Reading a nanobody interface on a UPF0251 protein

The surface this nanobody covers is made of a helix, a short strand and the loops beside them. It belongs to the target, UPF0251 protein H5P30_00490 from bacteria. All structures and changes in binding described here are computed, not measured.

Target sequence: MRPSKCRFVEFHPEVRLFKPQGIPAAGLSTIELQADELEALRLVDHEGLHHSQAGQRMGVSRATLGRILERARAKVADALLHGHALAIQRK

Starting nanobody: QVQLQESGGGLVEAGGSLRLSCLGSGLTSNFSIDGWFRQAPGKEREFVASILRNGGSTNYADSVKGRFTISRDNAKNTVYLQMSSLKPEDTAVYYCAGSENVYNRVWGQGTQVTVSS

Predicted complex (target, then binder):
């Protein structure tokens, strides 16, 4: 069997944890950013795609992309405002 | 003067359930209770569960996934931890925590959970 198109090659960022500087991780709550949430942020907020185009790229409806993006944005905002660690899910 | 008070701890047999509550008082508009931690004797405090202020997403330590559920009621300034299928290794003092910002972290005094075999 050839390697079954292993996803680790496509979603393997070297940095998987973002946290406030100077605060020990043991005292921080961790928010997990899912792989699809990060992808939605990348396509819409970094690359500037409209929701319908981003949805097509992800294989989901425009409505589903919107819900994923809403969750992703809430997680990032909460972490920045309240000093949480963001952990990036490995897909 | 933000204060957090845990309640609901106690002695329970393995396989049992408990519900912990974290009540906030003196909260500012920017303060958010965000998670539960625990500390067993001789060990460092460890993360258990977290929840966004809007309640929309939760996260759990691997050791408790599927057994513990965090929830919140912002109108009551309360965050809950529903624990089920409890094991002796869940024995610890459980703390809730919150912050206004990263430099103003507040901890509760803790509630003891003891799970007998």
């Amino acid at each position: 069997m050839r390697p079954s198109k292993c996803r680790f090659v496509e979603f393997h960022p070297e940095v998987r944890l973002f946290k406030p500087q100077g605060i020990p991780a043991a005292g921080l709550s961790t928010i997990e950013l899912q792989a699809d949430e990060l992808e939605a942020l990348r396509l819409v907020d970094h690359e500037g795609l409209h929701h319908s185009q981003a949805g097509q790229r992800m294989g989901v409806s425009r409505a589903t992309l919107g819900r994923i993006l809403e969750r992703a944005r809430a997680k990032v905002a909460d972490a920045l405002l309240h000093g949480h660690a963001l952990a990036i899910q490995r897909k | 003067q933000v204060q957090l008070q845990e309640s609901g701890g106690g002695l329970v047999e393995a396989g049992g359930s408990l519900r912990l509550s974290c009540l906030g008082s003196g909260l500012t508009s920017n303060f958010s209770i965000d998670g539960w931690f625990r500390q067993a004797p001789g060990k460092e405090r460890e993360f258990v569960a977290s929840i966004l202020r809007n309640g929309g997403s939760t996260n759990y330590a691997d050791s408790v996934k599927g057994r513990f559920t965090i929830s919140r009621d912002n109108a009551k300034n309360t965050v809950y931890l529903q624990m089920s299928s409890l094991k002796p290794e869940d024995t610890a003092v459980y703390y809730c925590a919150g912050s206004e910002n990263v430099y103003n972290r507040v901890w509760g005094q803790g509630t003891q959970v003891t799970v007998s075999s």

Residues are numbered sequentially along each chain, not by an antibody scheme. Each variant carries replacements in the binder and is compared with the reference, the best design so far. The binder begins with CDR1 and CDR2 against the target's helix, CDR2 also along its strand, and CDR3 and the framework on its loops.

If L52A and V102I went into the binder, would the complex be more or less stable? Prediction: less stable. In the reference, Leu52 of CDR2 rests against target Ile31, Ala74, Lys75 and Asp78, while Val102 of CDR3 meets target Pro20, Ile23 and Gly83. The variant has no reliable placement. Alanine may underfill the space between strand and helix, though either replacement could be responsible.

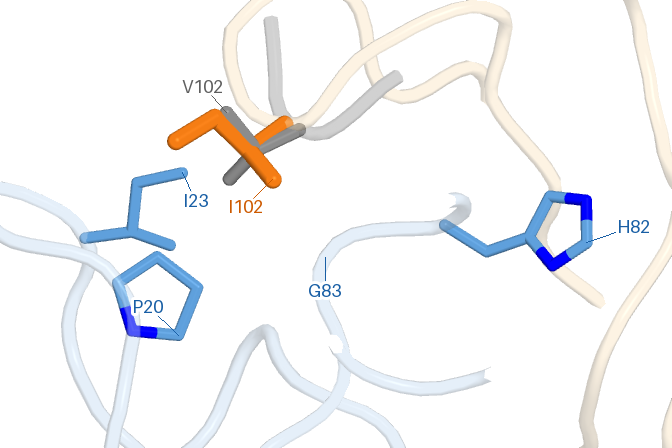
V102I beside target Pro20, Ile23 and Gly83, with the old side chain gray, the new one orange and target residues blue. In every panel, a dashed line is a polar contact in that particular model; some don't hold up in repeat predictions, and the text doesn't count them.

Do L52H, R53A and V102H make the binder less effective? Prediction: yes, less effective. The model cannot settle on a binding position. Polar histidines replace hydrophobic side chains, which may suit neither patch. Binder Arg53 hydrogen-bonds to target Asp78 through its backbone, which alanine could in principle still do.

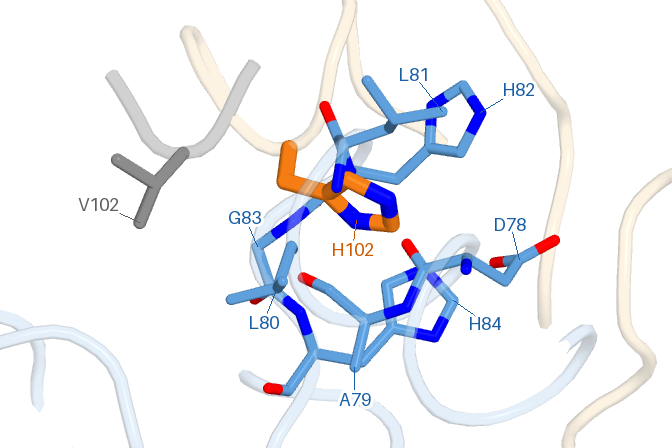
V102H, laid onto the reference pose, near target Leu80, His82 and Gly83.

How would binding shift with S99K and V102W? Prediction: it would probably not shift. In CDR3, Lys99 keeps serine's hydrogen bond to the backbone of target His82, leans on that residue and adds a bond to the Gly83 backbone. Binder Trp102 gives up target Ile23 but bonds to the Leu80 backbone. These additions bring no net gain, and neither is kept.

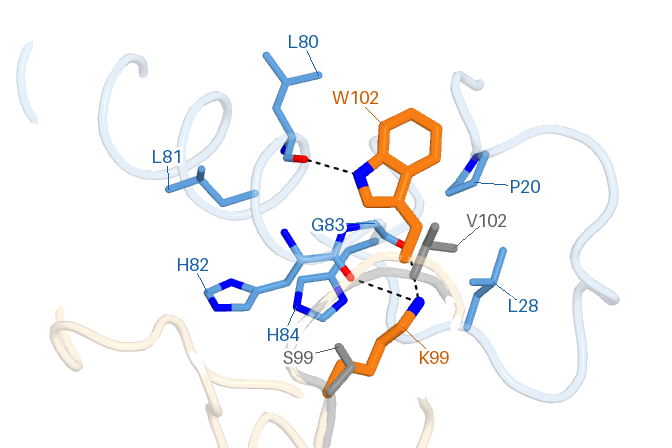
V102W and S99K near target Pro20, Leu80, His82 and Gly83.

Briefly: L52I with V102W, and binding? Prediction: no real effect. Binder Ile52 retains target Ile31, Ala74 and Asp78 but releases Lys75, and Trp102 again reaches the target's Leu80 backbone. Isoleucine matches leucine in size and hydrophobicity, which may explain the tolerance. The reference stands.

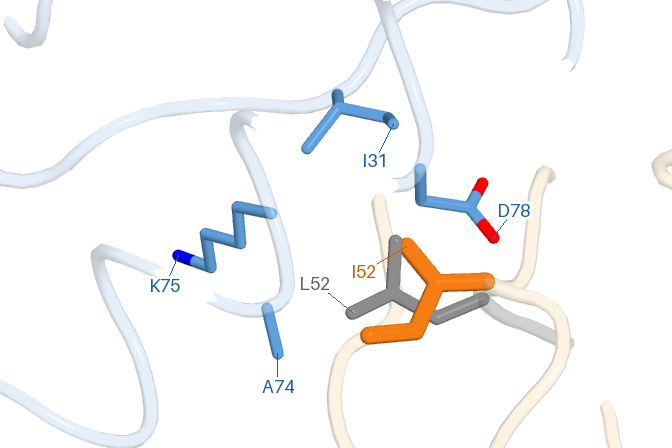
L52I among target Ile31, Ala74, Lys75 and Asp78.

If you tried S32D, L52Y and S57R, what would you anticipate? Prediction: a decline. In the reference, Ser32 of CDR1 touches target His82 and Ser57 of CDR2 touches target Lys75. With no dependable pose, the causes are guesses: tyrosine may crowd the helix, and arginine may repel Lys75.

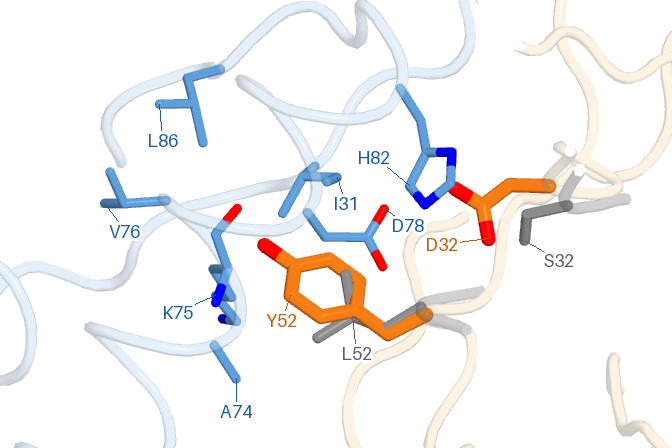
L52Y and S32D, laid onto the reference pose, near target Ile31, Lys75, Asp78 and His82.

Is the variant with L52G and E100D a weaker or stronger partner? Prediction: weaker, it appears. Its placement is uncertain. Glu100 of CDR3 only grazes target Leu81 and His82, so removing the Leu52 side chain from between strand and helix is the likelier cause.

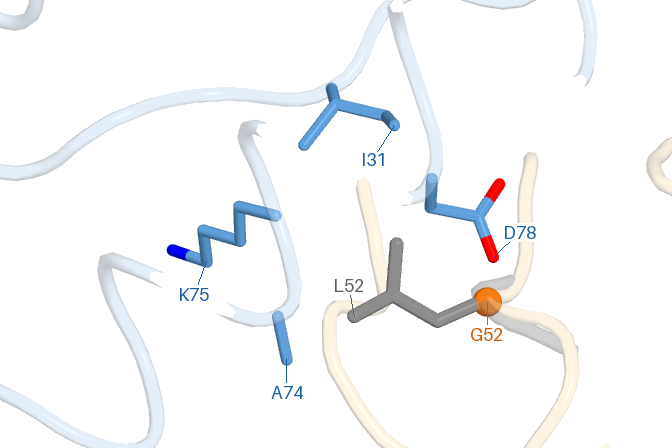
L52G, laid onto the reference pose, by target Ile31, Ala74, Lys75 and Asp78.

With R53G and V102I, would the complex be more or less stable? Prediction: less stable. No convincing arrangement emerges. Glycine could loosen the CDR2 backbone that bonds to target Asp78, or isoleucine could fit poorly beside target Pro20.

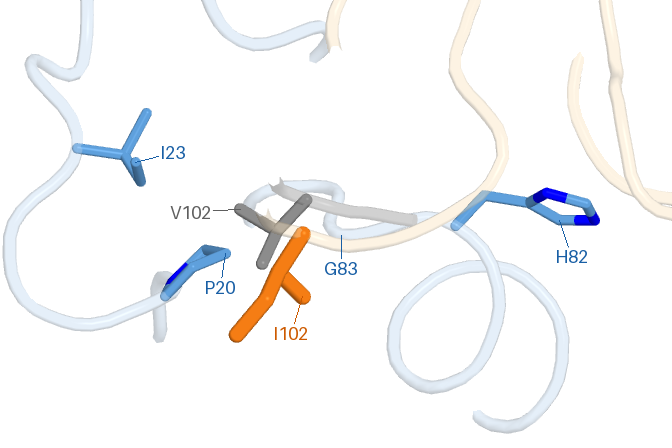
V102I, laid onto the reference pose, near target Pro20, Ile23 and Gly83.

Do N59S, S99K and N101G make the binder less effective? Prediction: no, far more effective. Asn59 of CDR2 bonds to the backbone of target Thr30, whereas Ser59 bonds to that of Glu32 and nestles against Ile31 and Glu32. In the framework, Lys65 gains a salt bridge to target Glu32 and Phe37 reaches target Ser29. Binder Lys99 bonds to the target backbone at His82 and Gly83, while Gly101, like asparagine, only brushes the helix end.

A closer fit along the strand may be the explanation, but no replacement is tested alone. All three enter the new reference.

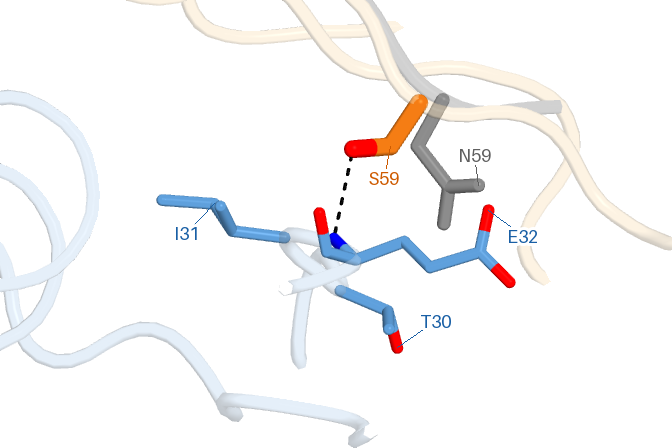
N59S alongside target Thr30, Ile31 and Glu32.

How would binding shift with V102I and N104G? Prediction: it would likely weaken. Binder Ile102 adds target Pro20 to valine's contact with Gly83, and CDR3 position 104 makes no lasting contact either way. However, binder Lys99 loses its bond to target His82, and framework Trp107 leaves target Gly27. A local gain seems to come with disturbance elsewhere.

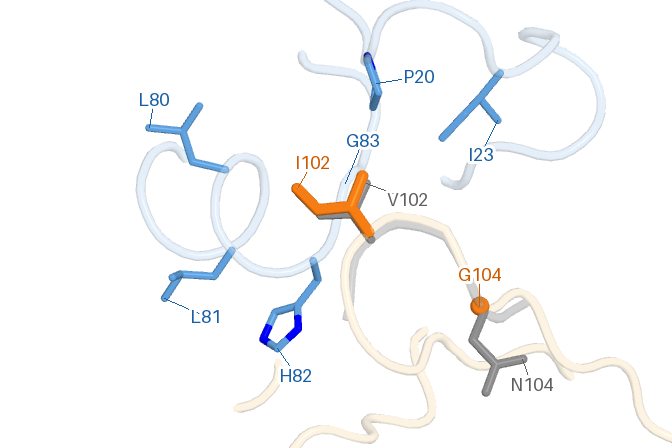
V102I and N104G, with target Pro20, His82 and Gly83.

Briefly: S32L, R53K and N54F, and binding? Prediction: little effect. Binder Leu32 stays on target His82, and Lys53 keeps the backbone bond to target Asp78 while also reaching His82. Position 54 of CDR2 remains marginal. Binder Lys99 trades its backbone bonds for simple contact with His82, so gains and losses may cancel. The reference is unchanged.

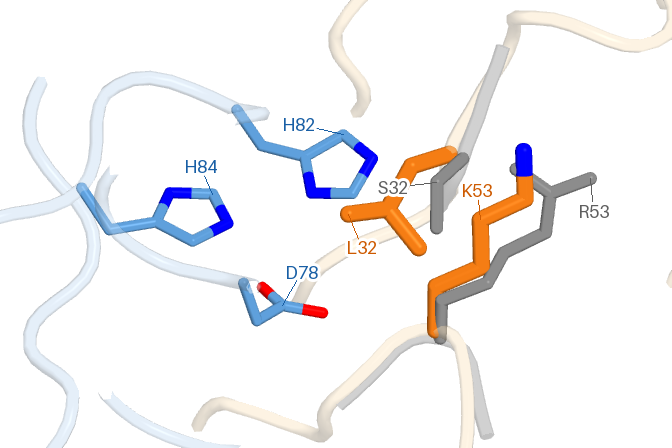
R53K and S32L near target Asp78, His82 and His84.

What would you anticipate from S57G and G101D? Prediction: a steep decline. The binder finds no trustworthy position. Glycine removes the side chain that meets target Lys75, while aspartate puts charge and bulk near target Leu81 and His82. CDR3 may also depend on glycine's flexibility at 101.

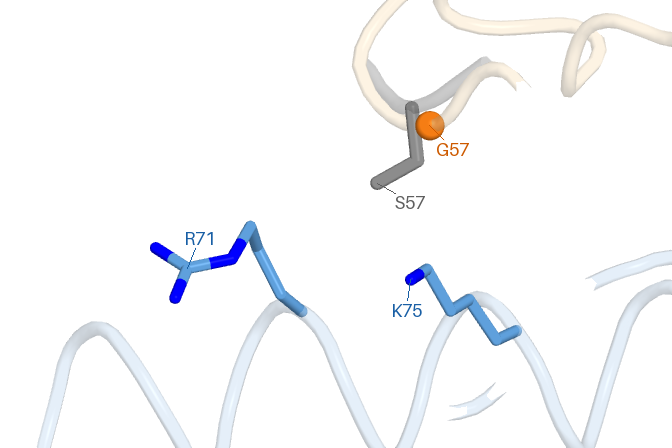
S57G near target Arg71 and Lys75.

Is the variant with G101E and V102L a weaker or stronger partner? Prediction: much weaker, it appears. Again the pose is unresolved. Another acid at binder position 101 suggests that negative charge is unwelcome by the helix end, although leucine beside target Gly83 may share the blame.

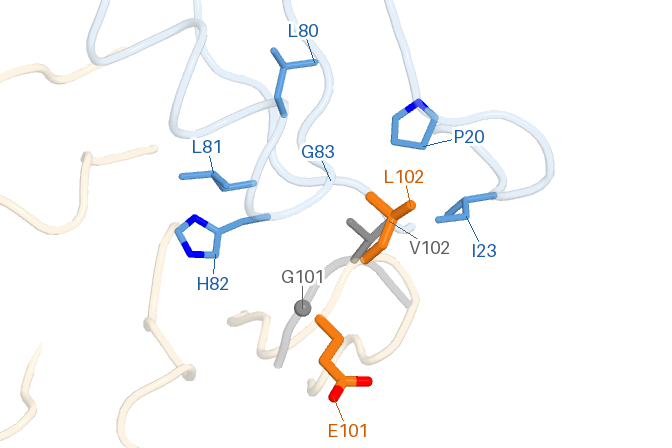
V102L and G101E near target Pro20, Leu81, His82 and Gly83.

If S50L and V102W went in, would the complex be more or less stable? Prediction: more stable. In CDR2, Leu50 exchanges serine's bond to the backbone of target Thr30 for contact with Ile31 and His84. Where valine meets only target Gly83, Trp102 also covers Pro20 and His82, and its ring NH can supply the new bond to the Leu80 backbone. Binder Lys99 settles against target His82 and His84.

The added burial apparently outweighs the lost bonds from binder Arg53 to target Asp78 and Lys99 to target Gly83, and Ser57's departure from target Lys75. Tryptophan appears earlier in neutral variants, so the gain may need Leu50 or the updated reference. Both replacements are carried forward.

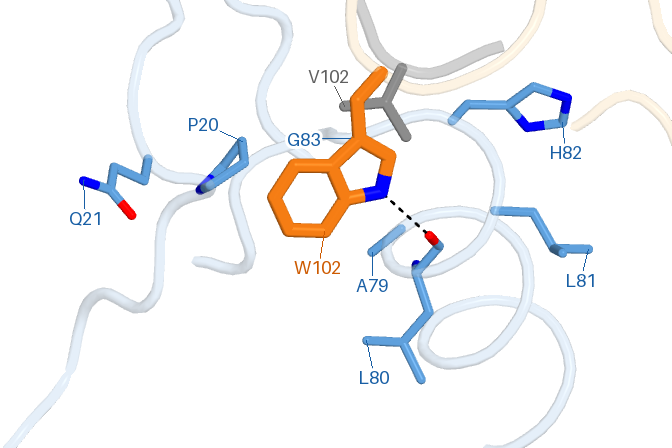
V102W among target Pro20, Leu80, His82 and Gly83.

Do S32H and K99D make the binder less effective? Prediction: yes, far less effective. Binder His32 loses serine's contact with target His82. Asp99 bonds to His82 but abandons target Gly83 and His84, and unlike lysine it cannot donate a side-chain hydrogen bond to a backbone carbonyl. Binder Asp34 lets go of target Ser29 and His84, perhaps repelled by the new acid, and Trp102 swaps its bond to target Leu80 for a backbone pairing with Leu81.

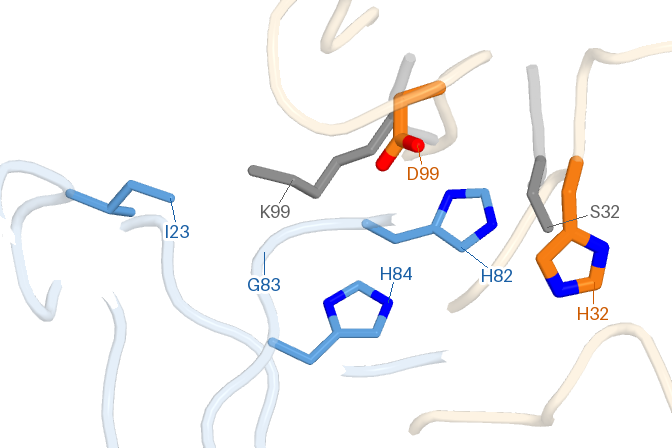
K99D and S32H near target His82, Gly83 and His84.

How would binding shift with K99M, G101D and R105Q? Prediction: it would likely weaken sharply. No firm pose is found. In the reference, Arg105 of CDR3 bonds to target Ser29 and the Gly27 backbone, and Lys99 to the His82 backbone. Removing both positive charges while adding an acid at 101 may undo the loop's hold.

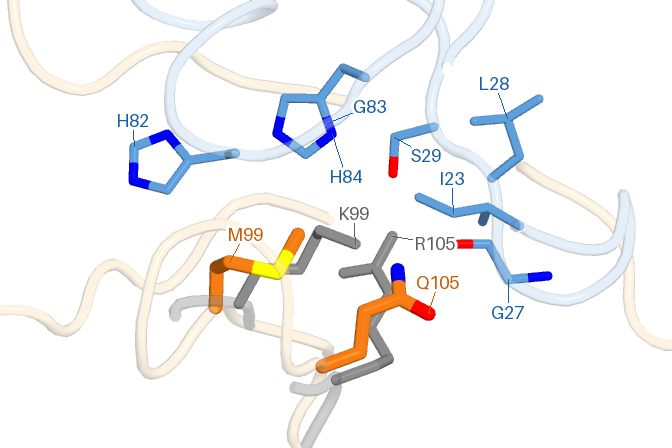
K99M and R105Q, laid onto the reference pose, near target Gly27, Ser29 and His82.

Briefly: S32G with L52I, and binding? Prediction: they improve it. Binder Gly32 leaves target His82, as does Lys99, and Ile52 releases target Lys75. Their neighbours step in: binder Arg53 regains its bond to target Asp78 and lies against His82, while Ser57 returns to Lys75. The pair may let CDR2 sit better on the helix, and this variant becomes the reference.

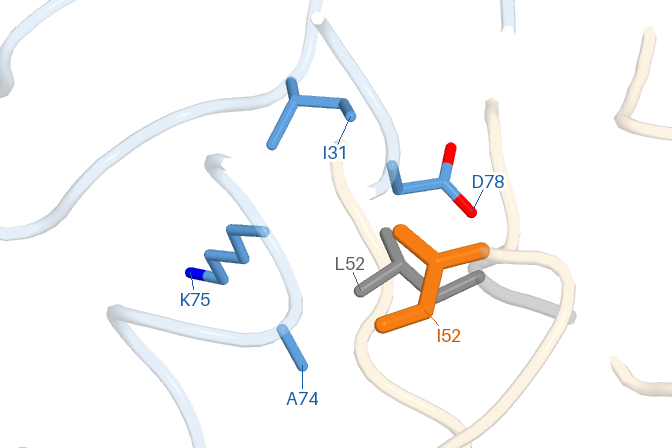
L52I against target Ile31, Ala74, Lys75 and Asp78.

If you tried R53L, S57A and W102L, what would you anticipate? Prediction: a large decline. Binder Leu53 and Ala57 preserve their predecessors' contacts. Leu102, however, touches only target Leu81, forfeiting Pro20, His82, Gly83 and the Leu80 bond. Binder Asp34 and Lys99 slip off target His84, and Phe37 off target Ala26. Losing tryptophan is the most plausible cause, though it is not isolated.

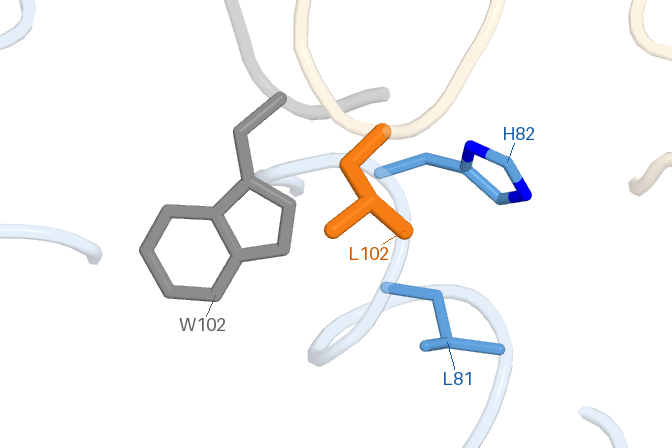
W102L by target Leu81 and His82, with the reference binder laid onto the new pose.

The best design overall carries S32G, S50L, L52I, N59S, S99K, N101G and V102W. It is predicted to bind far better than the start, with a confidently modelled interface.

Final nanobody: QVQLQESGGGLVEAGGSLRLSCLGSGLTSNFGIDGWFRQAPGKEREFVALIIRNGGSTSYADSVKGRFTISRDNAKNTVYLQMSSLKPEDTAVYYCAGKEGWYNRVWGQGTQVTVSS

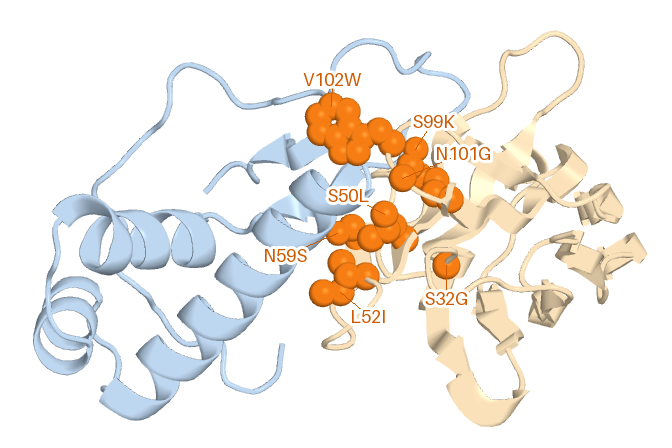
The final complex, with the target pale blue, the binder pale orange and side chains that differ from the start as orange spheres.

Along this target's strand and helix, the predictions favor medium-sized aliphatic side chains against Ile31: leucine at binder position 50, and isoleucine or leucine at 52. They also favor a small polar residue at 59 and Lys65 facing target Glu32, with the backbone of binder residue 53 meeting target Asp78. Around the helix end, the favored binder has lysine at 99, glycine at 32 and 101, and tryptophan at 102. Its Phe37, Phe47, Tyr103, Arg105 and Trp107 cover the target's long loop.

The predictions discourage tiny or ring-bearing side chains at 52, acids at 99 or 101, and isoleucine or leucine at 102. Since every variant combines replacements, these preferences remain inferences.